User: The binder covers a patch of helices and loops, rich in lysine and arginine, on an RNA methyltransferase from Bacteroidales bacterium.

Target: MLSKNEIKFLRQLQQKKYRRENNMFIVEGTKSIIELLKSNYVIKNIYATSDWYEKHKHLIDYSVTLVSHKECERISSLQTSPEVFALVEMKQSEKIILSDKILIIDDIKDTGNFGTIIRTADWFGIKTVICSEQSVELYNPKTIQATMGSFTRVNVHYTDLKVFLQTLSDDYVIYGTFMEGVALHKVAFAPKTAVIIGNESRGISSEIDKFVQEKICISKKNKESVDSLNAAIATAIVCYELTK

Starting binder: MKLEIEQTKDSVRLLADGKTILTIYTDLYDTPEESVKDFFETAKESAENNGPDLELILDNLTQETFDRSLKALKEQ

A model of the two together, with the target as the first chain:
Amino acid sequence: MLSKNEIKFLRQLQQKKYRRENNMFIVEGTKSIIELLKSNYVIKNIYATSDWYEKHKHLIDYSVTLVSHKECERISSLQTSPEVFALVEMKQSEKIILSDKILIIDDIKDTGNFGTIIRTADWFGIKTVICSEQSVELYNPKTIQATMGSFTRVNVHYTDLKVFLQTLSDDYVIYGTFMEGVALHKVAFAPKTAVIIGNESRGISSEIDKFVQEKICISKKNKESVDSLNAAIATAIVCYELTK
Amino acid sequence: MKLEIEQTKDSVRLLADGKTILTIYTDLYDTPEESVKDFFETAKESAENNGPDLELILDNLTQETFDRSLKALKEQ
């Protein structure tokens, strides 16, 4: 049984301000917890129902605080209340970790799109994602859930993209996804590659467009179709070509 | 979009077009004022992350709406 103050604290971590003040976030659900247990994140506590604990205790080296289903419902940010949560310390990364292939995110706002982009990066072995400060927060519970555990394997950094792009090594070739450009299947990606993915509505901002060295496009075969693909879908197609 | 604030015995909820988008459990707070304040701050953060239509509606959340929610909670 959790105290009223403990339930309030855990629920308040749904809000960005409380996550930042406490340097903590919440991970919900069995799949995400199993991935978290394999990671280098600092787990402060695990909360689970008795039923969940009895079923999964062989997977956990941590002591577990037992909670009721009602307590889970009051803490959860998800439509279907999970039977397990973890209180986790946010990573404090001051140094951007670069890899040969990186994704640059210019103002993605949707938690589902962003979580799917992180999953996609993980799937294709792209270990570094650099986000504008205006982009949706990684530790938002809906983002974390949408990554399906991939948040544990992908290095996500938030920075001023103009400054980042100005200081990025000349070894990188900077590509941007646009409605017009070199057809993606014809692109010969450089050994060190940065690909910019734009906002769901506006695309790549004019300030960031200036840094794009090659504009690439996913060819539309039906000219009567919509003007653009979903950002996460476009990212998946690009990542496939980038890593083939 | 139809924005509604619904109050139950132990919660305050924000609904958009009949769908619950935020719940604050008021019995977790020491005072009704604290709970309504946290509700409004959370609603604003959610709107800023979920798109312009919701953001525009929540920009009209006012002191009058705050006072009405607080009064309703205290009358339980």

Reply: All structures and binding changes here are computed, not measured. Mutated residues are the binder's, and the partners they touch are the target's.

User: Thr23's backbone hydrogen-bonds to Arg11, while Leu54 has no steady partner. With T23K/L54G, should we expect improvement?

Reply: Yes, improvement is expected, and this becomes the working design. Lys23 keeps the backbone bond. Elsewhere some packing is lost, but binder Glu45 gains a salt bridge to Arg19 and binder Ser46 a hydrogen bond to Lys142, which may outweigh it.

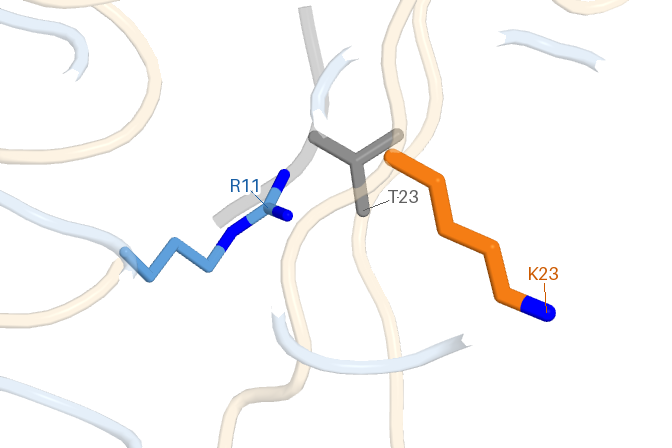
T23K near target Arg11, with the old side chain gray, the new one orange and target residues blue. These views use one predicted model apiece and draw its polar contacts as dashes; the discussion ignores those that don't recur across predictions.

User: Would T20V/E41D/N50S/S69T outcompete the working design? Thr20's backbone bonds to Gln79, Glu41 grazes Gln15, and the others lack partners.

Reply: Plausibly it would, so it is carried forward. Val20 and Asp41 only graze those partners, and Ser50 brushes Asp110 and Lys142. Such faint contacts don't explain the gain.

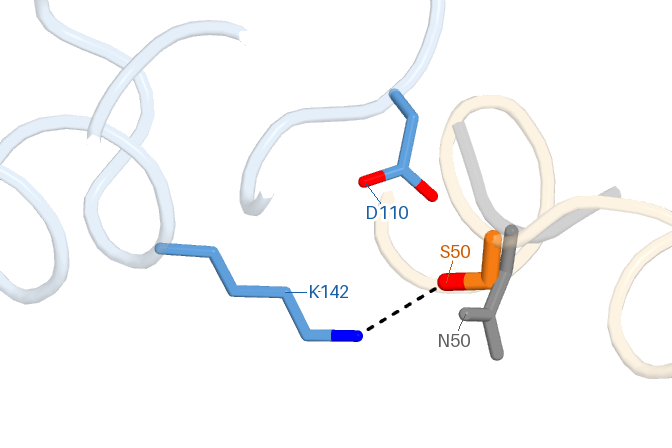
N50S near target Asp110 and Lys142.

User: Is V12I/I24V/D38I a worse binder? Val12 has no partner, Ile24 rests against Arg11, and Asp38 hydrogen-bonds to Gln15.

Reply: No, it is predicted to be comparable, and the working design stays. Val24 and Ile38 touch the target only lightly, and binder Thr42 also loses its Gln15 bond, so those bonds seem dispensable.

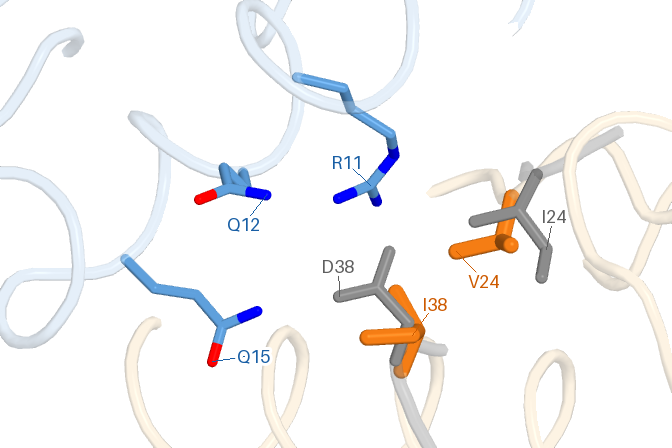
D38I/I24V near target Arg11, Gln12 and Gln15.

User: Is V12I/S46I/L56D predicted to be an improvement? Of these positions, only Ser46 engages the target, hydrogen-bonding to Lys142.

Reply: Yes, and it is adopted. Ile46 merely brushes Lys142, but binder Ser50 and Gly51 now form backbone-to-backbone hydrogen bonds with Lys109. That pairing may secure the end of the binder's first helix.

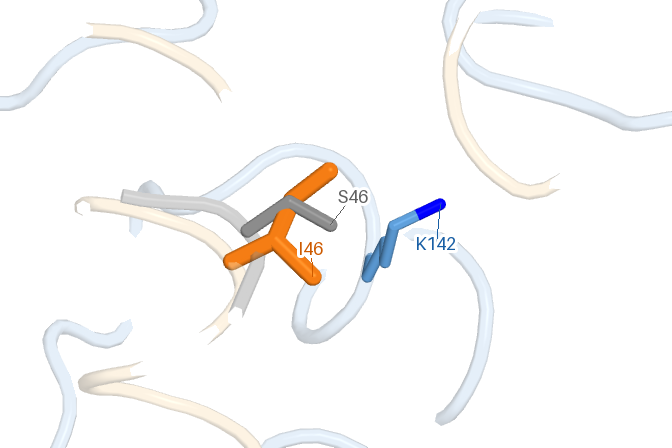
S46I near target Lys142.

User: What affinity change is expected for E34Q/D38E/D41L? Glu34 forms a salt bridge with Lys8, Asp38 bonds to Gln15, and Asp41 grazes Gln15.

Reply: A predicted decrease, so it is dropped. Glu38 keeps its bond, but Gln34 loses Lys8, and binder Lys23 and Tyr25 lose their bonds to Glu73. Shedding two negative charges may suit this basic surface poorly.

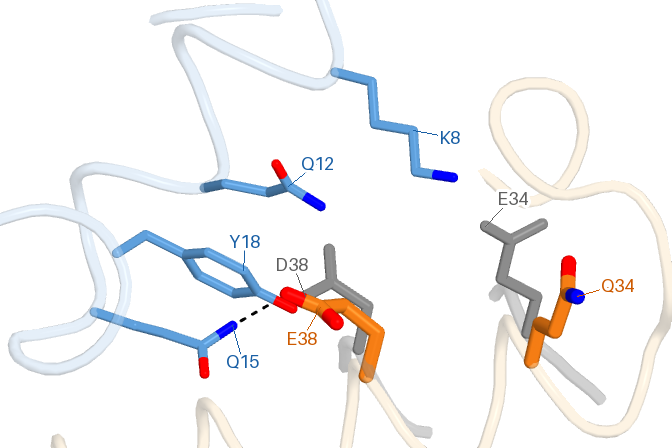
D38E/E34Q near target Lys8, Gln12, Gln15 and Tyr18.

User: Ile21 brushes Lys142 and Ile24 rests against Arg11. Glu45 lies against Gln15 and Lys16, bonds to Lys16's backbone and pairs with Arg19. True or false: I21V/I24Y/E45K binds less well.

Reply: True, far less well in the prediction, and it is discarded. No reliable binding arrangement emerges. Lys45 could be repelled by Lys16 and Arg19, though bulky Tyr24 may also interfere.

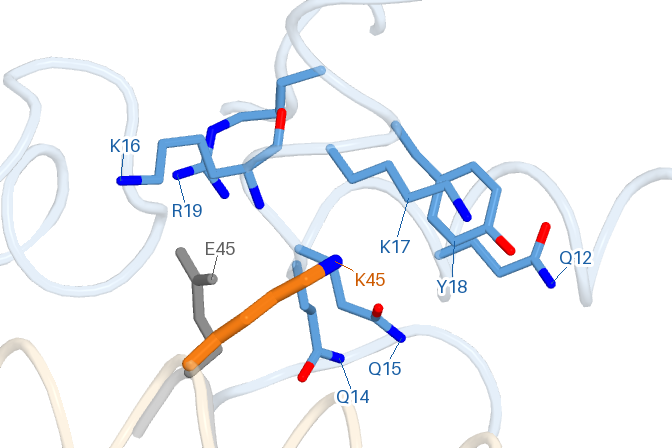
E45K, overlaid on the earlier pose, near target Gln15, Lys16 and Arg19.

User: Should we expect K23E/Y25L/D27E/E34Y to help? Lys23 bonds to Arg11 and Glu73, Tyr25 bonds to Glu73 and lies against it and Arg74, Asp27 holds Lys4 and Arg74, and Glu34 pairs with Lys8.

Reply: No, expect a steep decline, with no trustworthy placement, so the working design stays. Glu23 may repel Glu73, and Leu25 lacks tyrosine's ring and hydroxyl, but no single mutation can be blamed.

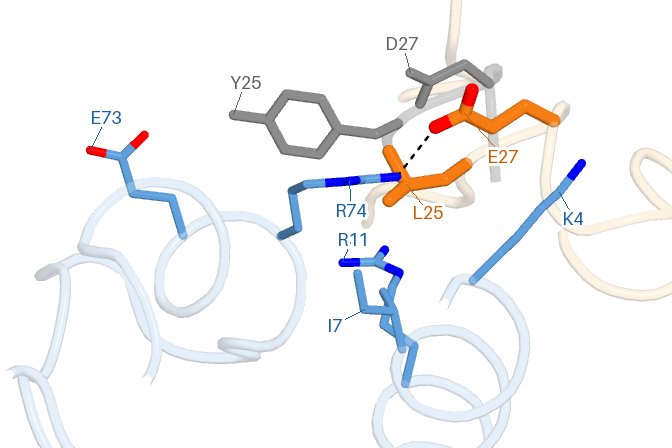
Y25L/D27E near target Lys4, Ile7, Arg11, Glu73 and Arg74.

User: Would I24V/D38I outcompete the working design, where Ile24 still meets Arg11 and Asp38 bonds to Gln15?

Reply: Plausibly not; they look evenly matched, so nothing changes. Both new side chains make slight contact, while binder Ile46 settles against Lys142, perhaps compensating.

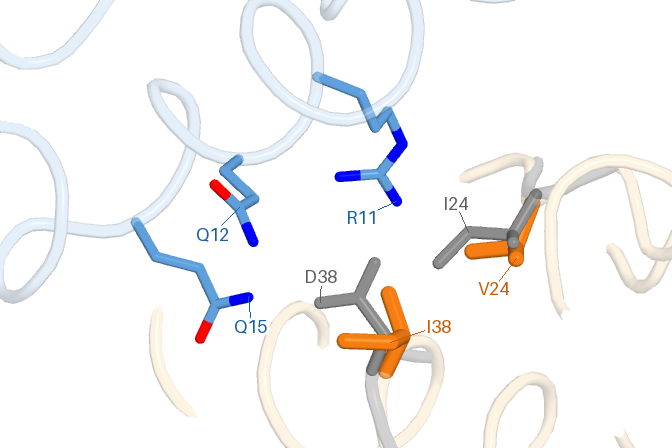
D38I/I24V beside target Arg11, Gln12 and Gln15.

User: Is V20I/K23T worse? Val20's backbone now bonds to Gln79, and Lys23 has its Arg11 backbone bond and Glu73 salt bridge.

Reply: No, predicted binding is comparable, and it is not adopted. Ile20 grazes Gln79 and Thr23 loses both partners, but binder Tyr29 and Thr42 gain hydrogen bonds to Arg11, possibly offsetting that.

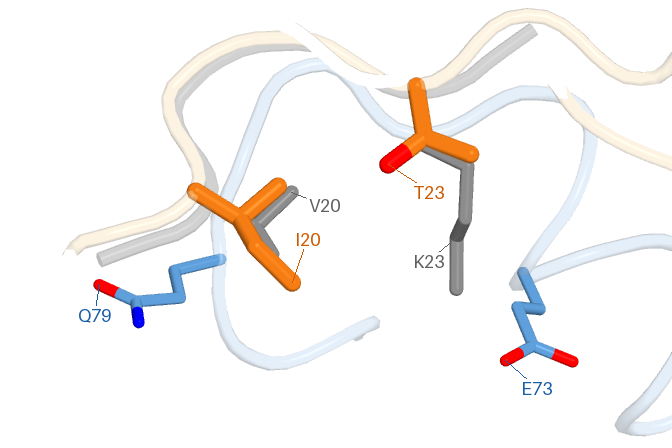
V20I/K23T near target Glu73 and Gln79.

User: Is I21S/D27E/S50N predicted to be an improvement? Ile21 brushes Lys142, Asp27 has a backbone bond to Lys4 and a salt bridge to Arg74, and Ser50 pairs with Lys109's backbone.

Reply: No, a step backward, so it is set aside. Ser21 grazes Ser77, Glu27 retains only Arg74, and Asn50 just brushes Lys109 and Asp110. Losing two backbone bonds may be the cost.

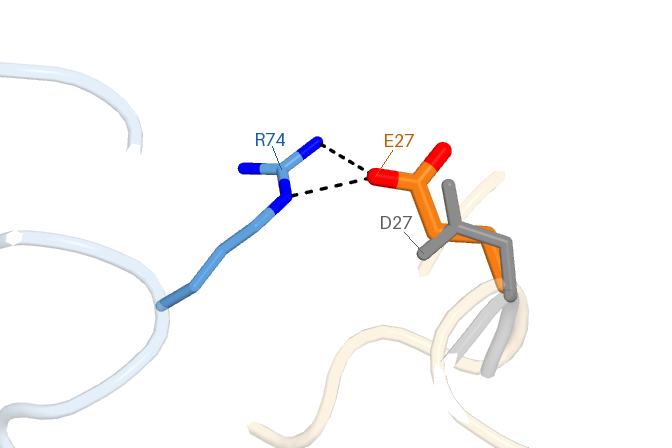
D27E near target Arg74.

User: What is the expected affinity change for Y25H/Y29Q/E48Q? Tyr25 engages Glu73 and Arg74, Tyr29 lies against Lys8, and Glu48 grazes Lys109.

Reply: A large predicted decrease, without a dependable pose, so it is dropped. Tyrosine rings can cushion the long side chains of lysine and arginine, and these smaller polar replacements probably do that poorly.

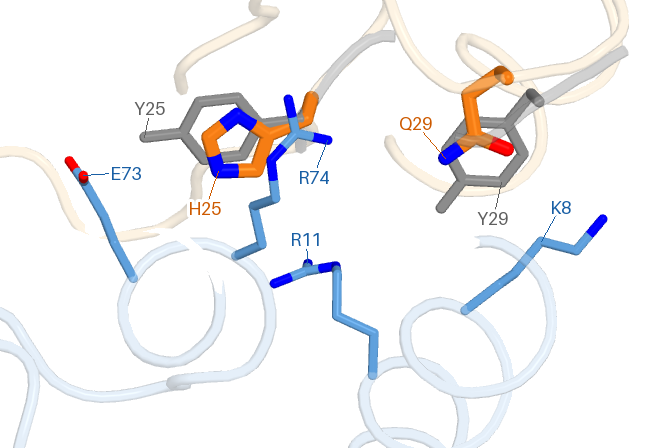
Y25H/Y29Q, overlaid on the earlier pose, near target Lys8, Arg11, Glu73 and Arg74.

User: Glu34 pairs with Lys8, Asp41 grazes Gln15, and Ser50 bonds to Lys109's backbone. True or false: E34L/D41P/S50D binds less well.

Reply: True, it is predicted to be much weaker and is discarded. Its placement is uncertain. Proline may disrupt the binder's helix, and Asp50 could repel target Asp110.

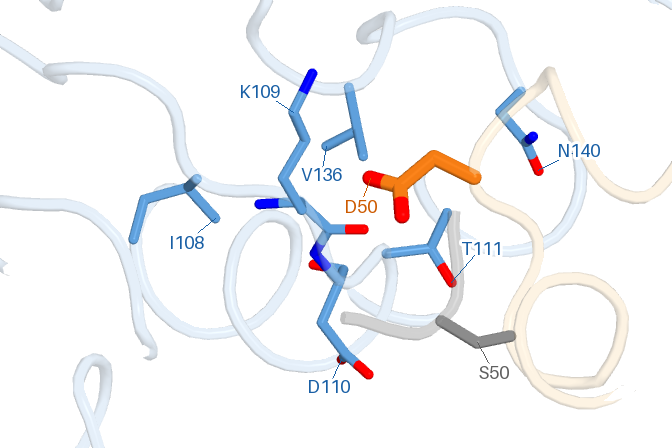
S50D, overlaid on the earlier pose, near target Lys109, Asp110 and Thr111.

User: Leu22 lightly touches Arg11 and Gln14, and Ile24 rests against Arg11. With L22G/I24V, should we expect improvement?

Reply: Yes, improvement is expected, and it becomes the working design. Gly22 has no partner and Val24 grazes Arg11. Binder Ile21 and Leu28 gain backbone bonds to Lys142 and Lys8, and binder Thr42 bonds to Arg11, while the Glu34 salt bridge and two bonds to Gln15 vanish. I24V appeared in evenly matched mutants before, so the room left by Gly22 may be what lets the binder reseat.

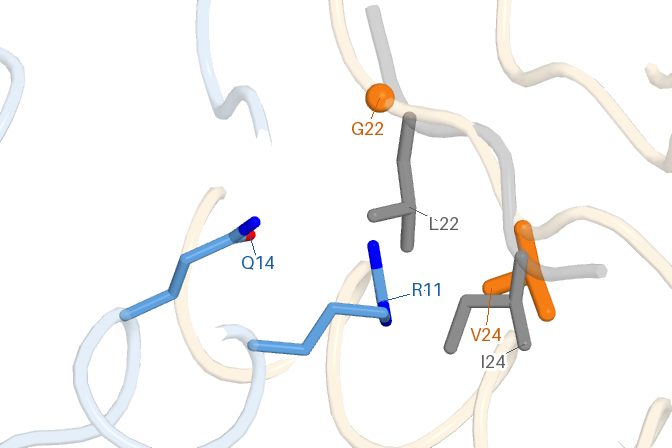
I24V/L22G near target Arg11 and Gln14.

User: Would L3A/D38I outcompete that design? Leu3 has no partner, and Asp38 now forms a salt bridge with Arg11.

Reply: Plausibly it would, and it is carried forward. Ala3 stays off the target and Ile38 only brushes Arg11. Contacts don't explain this gain, and earlier mutants containing D38I made no clear difference.

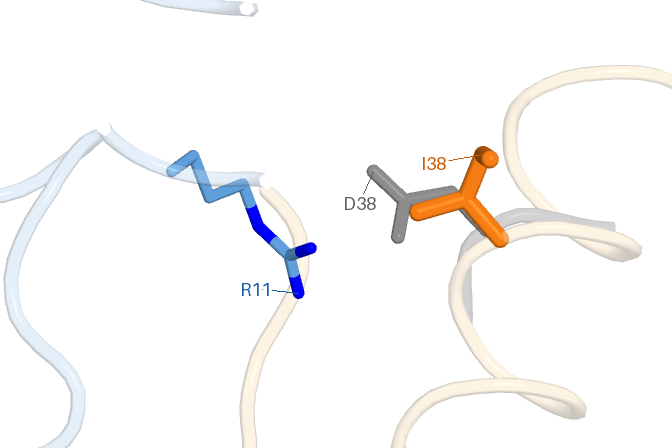
D38I near target Arg11.

User: Is I21V/D27E worse? Ile21's backbone bonds to Lys142, and Asp27 holds Lys4 and Arg74.

Reply: No, they are predicted to be comparable, so the working design stays. All three bonds survive, and binder Asp10 adds a salt bridge to Arg74. Both mutations seem tolerated, suggesting that their companions drove the earlier losses.

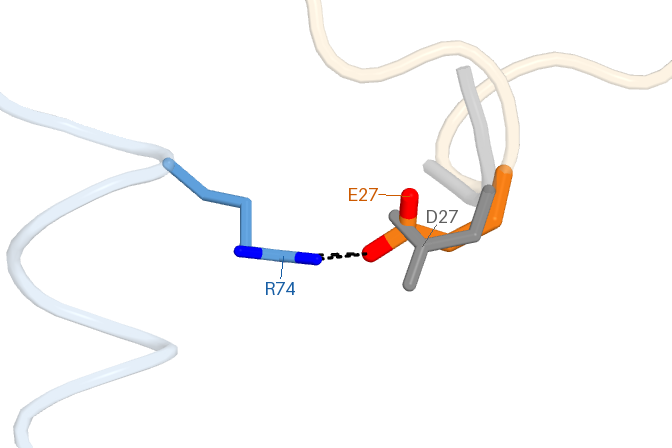
D27E beside target Arg74.

User: Which design comes out best, and what does this target want?

Reply: The design completed by L3A/D38I, predicted to bind far better than the start, with a confidently modelled interface: MKAEIEQTKDSIRLLADGKVIGKVYTDLYDTPEESVKIFFDTAKEIAENSGPDGEDILDNLTQETFDRTLKALKEQ

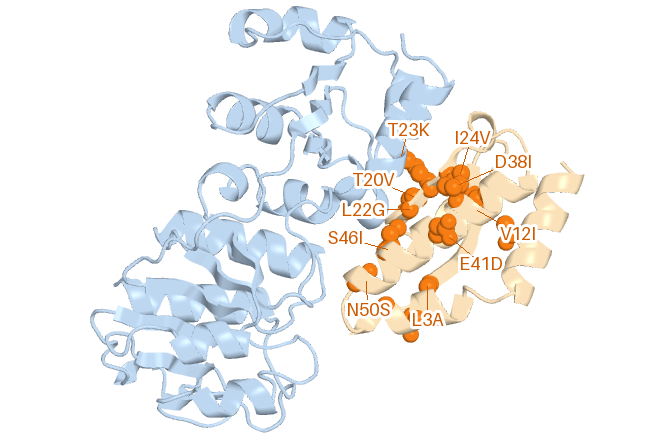
The whole final complex, target pale blue and binder pale orange, with side chains that differ from the start as orange spheres.

The predictions favor acids at binder positions 27 and 45, facing target Arg74 and Arg19, and tyrosines at 25 and 29, lying against Arg74 and Lys8, with Leu28 covering Ile7 and Lys8. They favor backbone hydrogen bonds from binder 21 and 23 to Lys142 and Arg11, and from binder 49 to 51 to Thr111 and Lys109. Binder Thr42 adds a hydrogen bond to Arg11, near which small side chains suit positions 22 and 24.

They disfavor mutants that place lysine at 45, bulk at 24 or proline in the first helix, or that replace the tyrosines or Ser50. Since every mutant combines several mutations, these single-position preferences remain inferences.